Target sequence, an HTH LysR-type domain-containing protein from Paraburkholderia domus: MNRIGALLMDKLHAMTTFVRVVEAQSFSKAAETLSMPRSSVTTTIKNLEGHLGTPLLRRSTRTLSLTDAGAYERTCRG

Starting binder, an 85-residue minibinder: SSAVAAVYEMIGKAGPEAAELRERVLRLLDERLAGMSPEEREEFAREALEGYRKFYREKIKPQNPSERTRDILFAVFMLVAALLQ

In silico complex, binder last:
């Protein structure tokens, strides 16, 4: 096994979480699919980005996903 | 049809939501390859593609991700490859 593949297998949980967030376009939906708290999904993605030294998703996508359930529940405000 | 060309083409497919990732990967890959002969560049690219195919088949394919997600994931994989010494 080459070193590149081995490193990514060490990050398997984080990569699985990342795939689910990207597919769902929603941290909330990814959390449901993974049976994880929403905050744990956020932390997992942030830690992966920190390890790699770069954001993996543009800020607007990440912001929308973090707020989609919360913002919707609070939609009575402007 | 070089392996290096295939790697760059696949990185370019990462969608706009991964623009910062794509740009960092391209910059780091340029830097990493700059110190290599053409033969070494092809070997690096072949090894990276082989590693990605194995990782994808074993860990990602069962999740049945969209092509969009697959393209972003390849860029992440190449970021890891460019950072290894």
């Amino acid at each position: 096994m080459n070193r590149i593949g081995a490193l990514l297998m060490d990050k398997l949980h984080a990569m699985t979480t990342f795939v689910r967030v990207v597919e769902a376009q929603s941290f909330s939906k990814a959390a449901e699919t993974l049976s994880m708290p929403r905050s744990s999904v956020t932390t997992t993605i942030k830690n992966l980005e920190g390890h790699l030294g770069t954001p993996l998703l543009r800020r607007s996508t990440r912001t929308l996903s973090l707020t989609d359930a919360g913002a919707y529940e609070r939609t009575c405000r402007g | 049809s070089s392996a290096v060309a295939a790697v760059y083409e696949m990185i370019g497919k990462a969608g706009p939501e991964a623009a910062e990732l794509r740009e960092r990967v391209l910059r780091l890959l340029d830097e990493r390859l700059a110190g290599m002969s053409p033969e070494e560049r092809e070997e690096f690219a072949r090894e990276a593609l082989e590693g990605y195919r194995k990782f994808y088949r074993e860990k990602i394919k069962p999740q049945n991700p969209s092509e969009r997600t697959r393209d972003i994931l390849f860029a992440v994989f190449m970021l890891v490859a460019a950072l290894l010494q």

The site was a largely helical, hydrophobic face of the target, formed by I4, L7, L8, L12, M15, F18, V19 and L52 and bordered by polar residues such as E23 and R58. The binder met it mainly with helices 3 and 4. Nothing here was made or tested; all structures and binding effects were computed.

Each round was compared with the baseline, the best design up to that point. Below, residues are the binder's unless assigned to the target.

## Round 1: T69→N

Quick pass on T69→N: it seemed to hurt predicted binding. In helix 4, T69 had touched target V19, V22 and E23 and hydrogen-bonded to E23. The variant could not be placed reliably. Asparagine can hydrogen-bond but lacks threonine's methyl group, which may have mattered beside the valines.

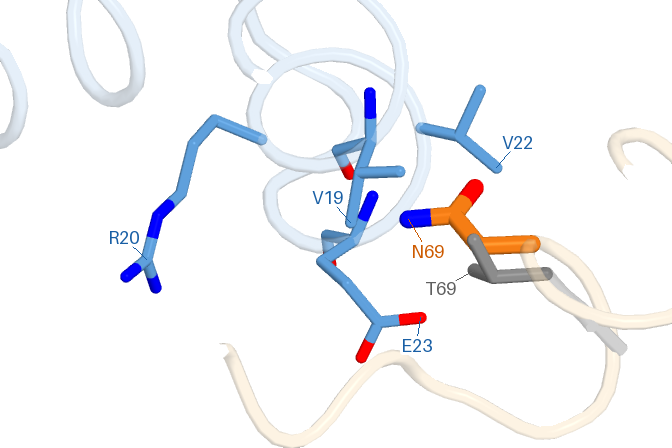
T69→N laid onto the baseline pose, with the old side chain gray, the new one orange, and target V19, R20, V22 and E23 blue. Here and below, any dashes link polar atoms that lie close in one sampled model; the text follows the consensus of the predictions, so the two can differ.

## Round 2: T69→V

The binder was altered by T69→V, and its predicted grip loosened. The pose was again uncertain. Valine keeps threonine's shape but cannot hydrogen-bond to target E23. Together, the two variants suggested that this spot needed both a hydroxyl and a small nonpolar surface.

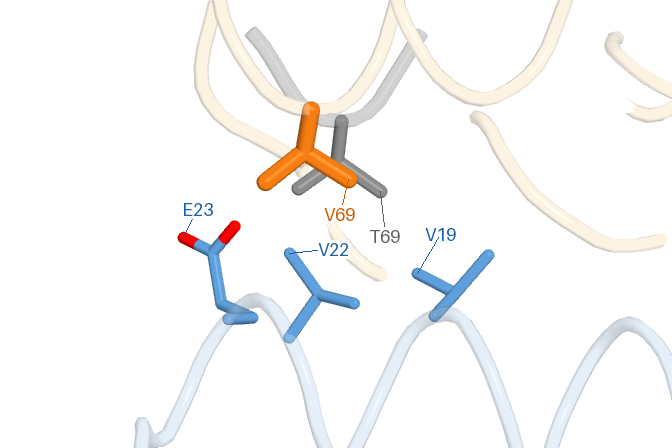
T69→V with target V19, V22 and E23.

## Round 3: A48→Y

The A48→Y variant showed sharply reduced computed binding. A48, in helix 3, had made no lasting contact with the target, and the variant had no dependable pose. A rigid ring may have been hard to accommodate, but the contacts offered no explanation.

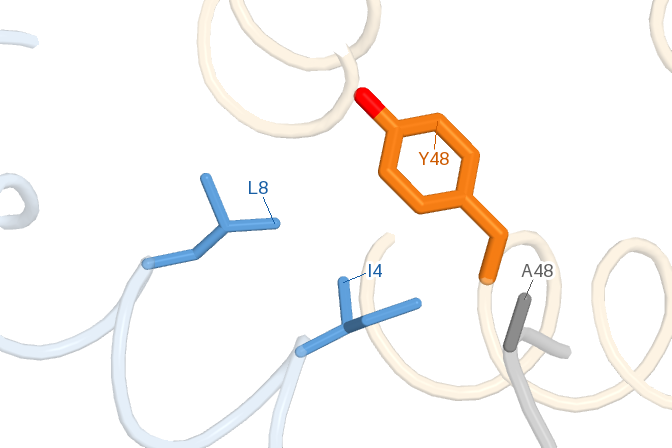
A48→Y with target I4 and L8.

## Round 4: V76→I + V80→L

Quick pass on V76→I + V80→L: the pair seemed to help predicted binding greatly. In helix 4, I76 kept the valine's contacts with target M15 and F18 and added L52 and L56. Position 80 traded target L7 for L8, K11, M15 and L52.

The larger side chains probably filled the hydrophobic face better, outweighing lost hydrogen bonds to the backbone of target V22 and R58. Neither edit could be credited alone, and both entered the baseline.

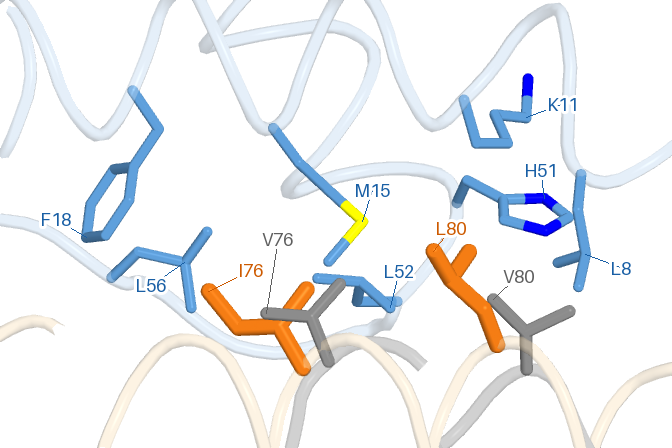
V76→I + V80→L with target L8, K11, M15, F18, L52 and L56.

## Round 5: F55→Y

The binder was altered by F55→Y, and its modelled grip became much looser. F55, in helix 3, had rested against target L12 and M15. Tyrosine kept both and added target L8, while F77 lost target L12. A hydroxyl among these nonpolar side chains was plausibly costly to bury.

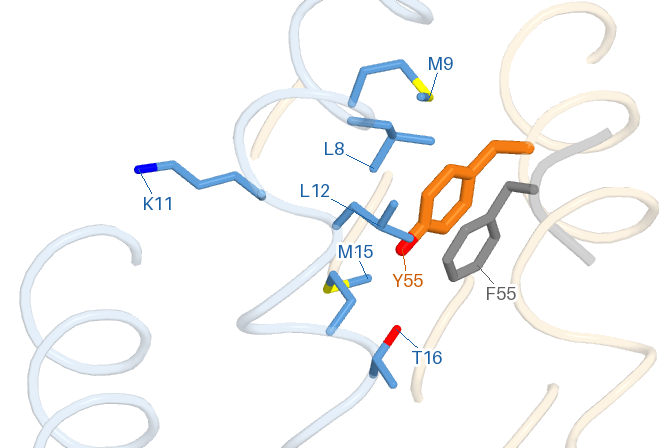
F55→Y with target L8, L12 and M15.

## Round 6: F55→H

The F55→H variant showed reduced predicted binding. Histidine held on to target L12 but lost M15. Its smaller, more polar ring probably covered this greasy patch less well.

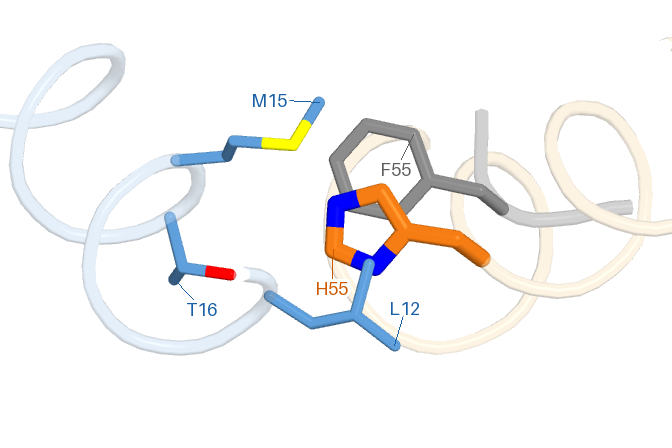
F55→H with target L12, M15 and T16.

## Round 7: L80→K

Quick pass on L80→K: it seemed to hurt computed binding badly. L80 had sat among target L8, K11, M15 and L52, and the variant found no trustworthy placement. Lysine would likely have buried a positive charge there, close to the target's own K11.

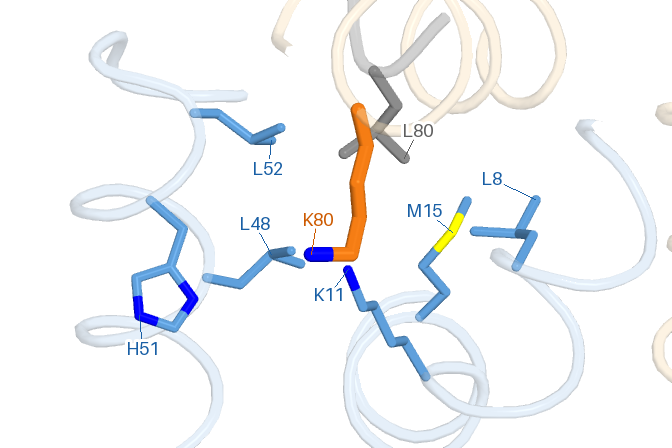
L80→K with target L8, K11, M15 and L52.

## Round 8: Q63→I

The binder was altered by Q63→I, and its predicted grip tightened. At the end of helix 3, glutamine had touched target V19 and R20 and hydrogen-bonded to R20. Isoleucine gave up that bond, kept both contacts and reached target E23, while P65 gained target V19. Compact nonpolar cover seemed worth more here than the hydrogen bond. The edit joined the baseline.

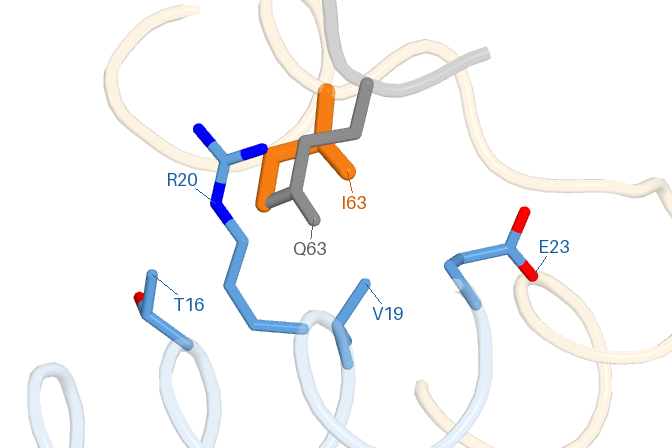
Q63→I with target V19, R20 and E23.

## Round 9: I63→W

The I63→W variant showed much weaker modelled binding. Tryptophan left target V19 and E23 and lay against R20 and T33 instead. P65 and T69 also lost target V19, suggesting that the bulky ring disturbed the whole cluster around that valine.

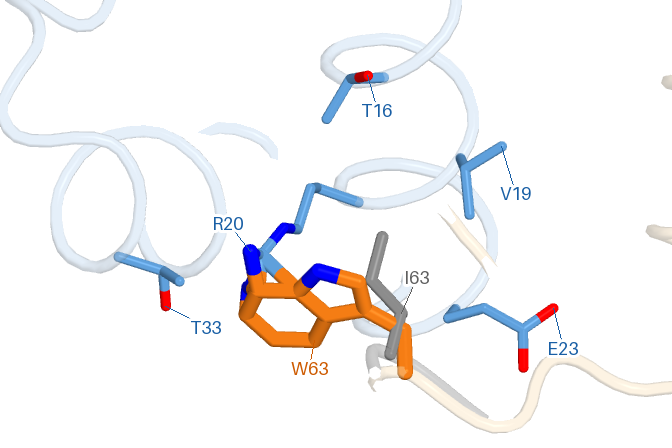
I63→W with target V19, R20, E23 and T33.

## Round 10: R24→F

Quick pass on R24→F: it seemed to hurt predicted binding. From helix 2, R24 had hydrogen-bonded to the backbone of target L52 and touched G53 and T54. Phenylalanine retained only target T54. Its ring cannot donate a hydrogen bond, which probably cost the binder an anchor where this target helix ends.

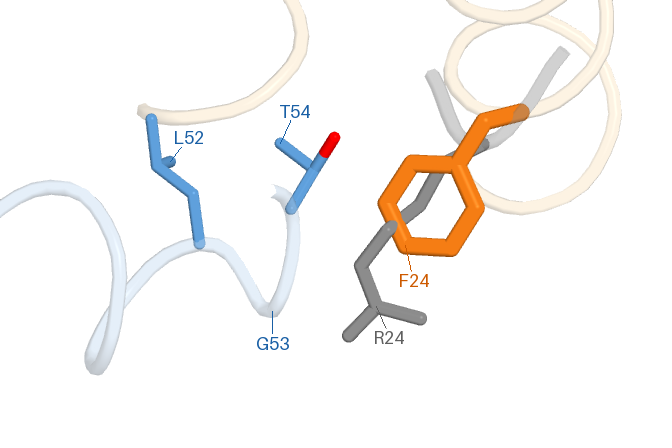
R24→F with target L52, G53 and T54.

## Round 11: I76→W

The binder was altered by I76→W, and its computed grip slackened. Tryptophan kept target M15 and F18 but lost L56, and nearby L73 lost target V19. The pocket had accepted valine and isoleucine, so the large ring may have exceeded the available room.

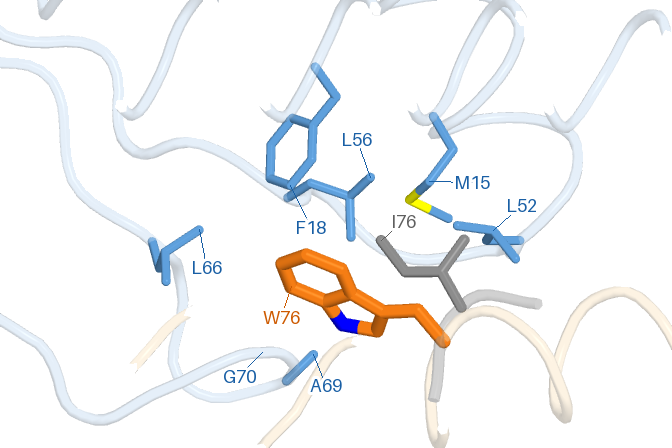
I76→W with target M15, F18, L52 and L56.

## Round 12: A48→K + L80→I

The A48→K + L80→I variant showed essentially unchanged predicted binding. A48 had only grazed target I4, and lysine formed no stable contact. I80 kept target K11 and M15 but lost L8, L48 and L52, while L83 picked up target H51 and L52. Those gains may have offset the losses, though the two edits could not be separated. Neither was kept.

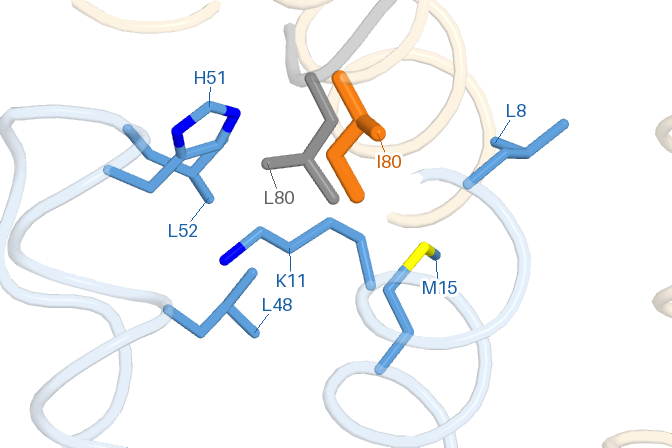
L80→I with target L8, K11, M15, L48 and L52.

## Round 13: G51→A

Quick pass on G51→A: it seemed to help modelled binding. The glycine, in helix 3, had merely brushed target N2, whereas alanine's methyl group settled against target I4. Elsewhere, L83 gained target H51 and F77 lost target I4. Alanine also favors a helix more than glycine does, so both fit and stability may have contributed. The edit was carried forward.

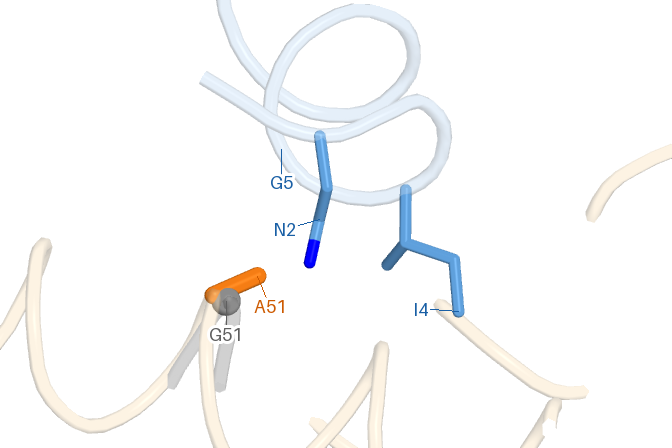
G51→A with target N2, I4 and G5.

## Round 14: I72→L + F77→M

The binder was altered by I72→L + F77→M, and its predicted grip weakened. In helix 4, position 72 lost its hold on target F18, and position 77 kept target L8 but lost M15. Both replacements were hydrophobic, so shape was the likelier problem, though either edit could have been responsible.

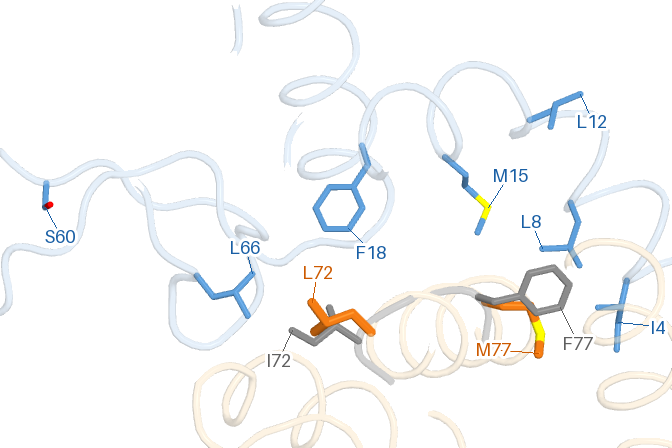
I72→L + F77→M with target L8, M15 and F18.

## Round 15: L73→R

The L73→R variant showed greatly reduced computed binding. L73, in helix 4, had lain against target M15 and V19, and the variant's position on the target was unresolved. A long, charged side chain was probably a poor match for this nonpolar center.

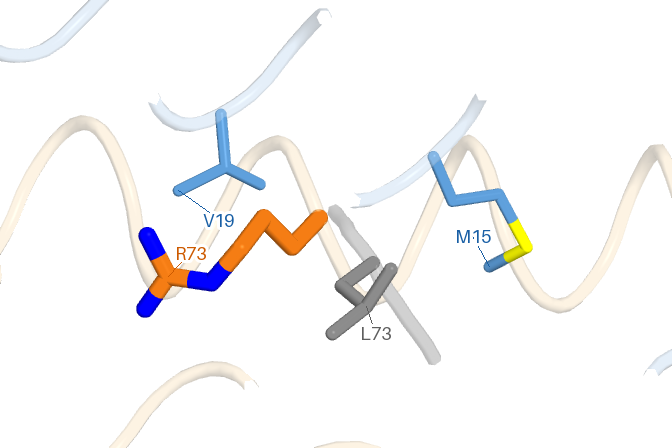
L73→R with target M15 and V19.

## Round 16: F55→L

Quick pass on F55→L: it seemed to hurt predicted binding severely. Leucine still touched target L12 and M15 and added L8, but I60 lost target V19 and I76 lost target L52. Hydrophobicity alone was apparently insufficient; phenylalanine's shape may have helped seat the surrounding interface.

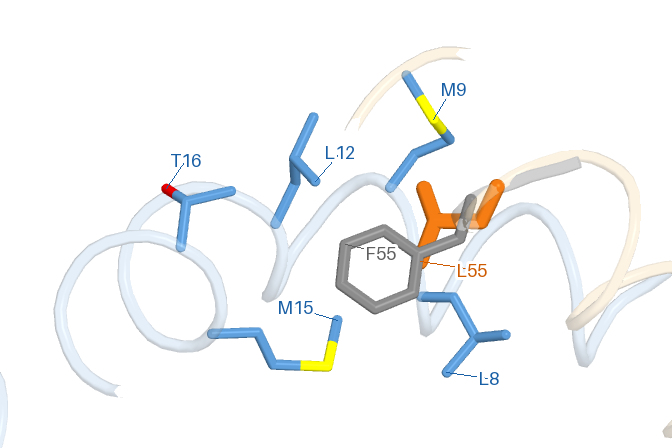
F55→L with target L8, L12 and M15.

## Round 17: E47→D + A51→I

The binder was altered by E47→D + A51→I, and its modelled grip loosened. In helix 3, E47 had made a backbone hydrogen bond with target N2 and leaned on I4; the shorter aspartate only skimmed them. I51 added target N2 and G5 to alanine's contact with I4. Lost reach at 47 or crowding at 51 could have explained the result.

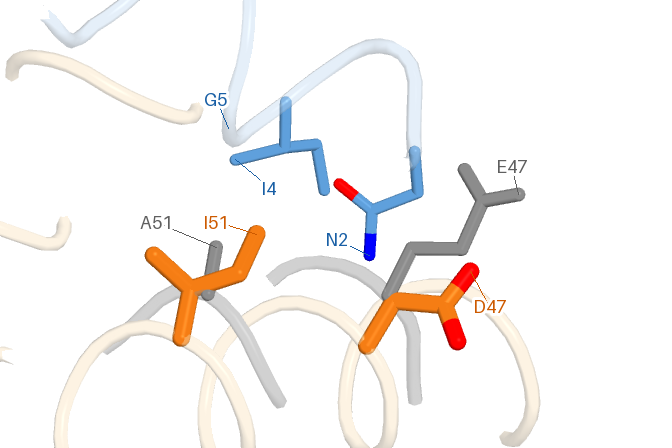
E47→D + A51→I with target N2, I4 and G5.

## Round 18: F55→N

The F55→N variant showed far weaker predicted binding. Asparagine lost target L12 and M15 and touched only L8, and I76 also came off target M15. Taken with tyrosine, histidine and leucine, this suggested that the position needed a ring that was both broad and nonpolar.

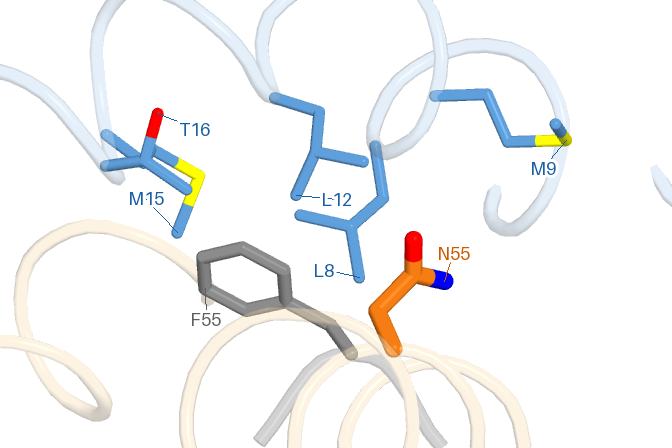
F55→N with target L8, L12 and M15.

## Round 19: L83→E

Quick pass on L83→E: it seemed to hurt computed binding. At the end of helix 4, leucine's nonpolar contact with target H51 became a hydrogen bond, and L80 lost target L48. The new bond probably did not repay the cost of drawing a charged group out of water.

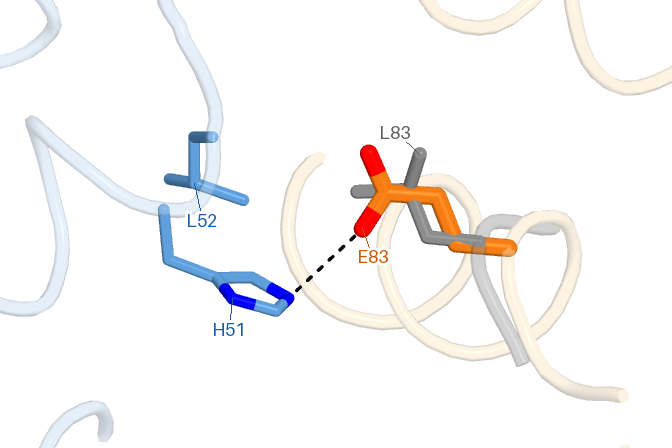
L83→E with target H51 and L52.

## The resulting design

The best design was the baseline reached in round 13, carrying G51→A + Q63→I + V76→I + V80→L. It was predicted to bind far better than the starting binder, with a confidently modelled interface.

Final sequence: SSAVAAVYEMIGKAGPEAAELRERVLRLLDERLAGMSPEEREEFAREALEAYRKFYREKIKPINPSERTRDILFAIFMLLAALLQ

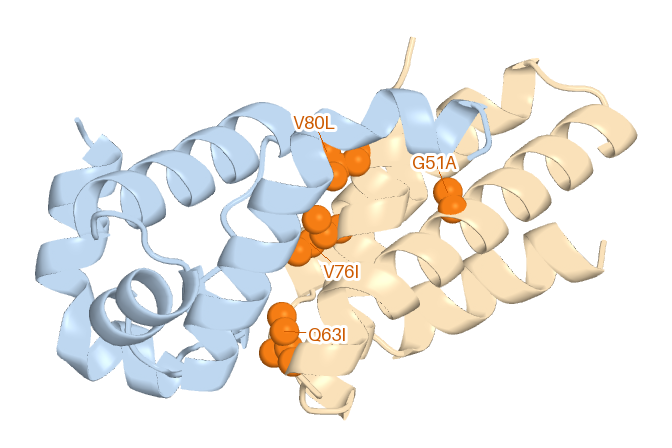
The final complex, with the target pale blue, the binder pale orange, and side chains that differ from the start as orange spheres.

## What the target wanted

The predictions favored a closely fitted hydrophobic core around target M15. Binder F55 covered target L12 and M15, and every replacement tried fared worse. L73, I76, F77 and L80 completed the core, reaching target L8, F18, V19 and L52, with I72 also against target F18. Medium-sized aliphatic side chains at 76 and 80, introduced together, gave the largest predicted gain.

At the edges, the predictions favored compact nonpolar groups: alanine at 51 against target I4, isoleucine at 63 against target V19, and leucine at 83 against target H51. They also favored keeping two polar anchors, T69 to target E23 and R24 to the backbone of target L52.

The changes to avoid, by these predictions, were charges at 73, 80 and 83, added polarity or a smaller side chain at 55, and large rings at 48, 63 and 76. Extra contacts or a new hydrogen bond were not enough on their own; side chains seemed to need the right shape and polarity while leaving their neighbors' contacts intact.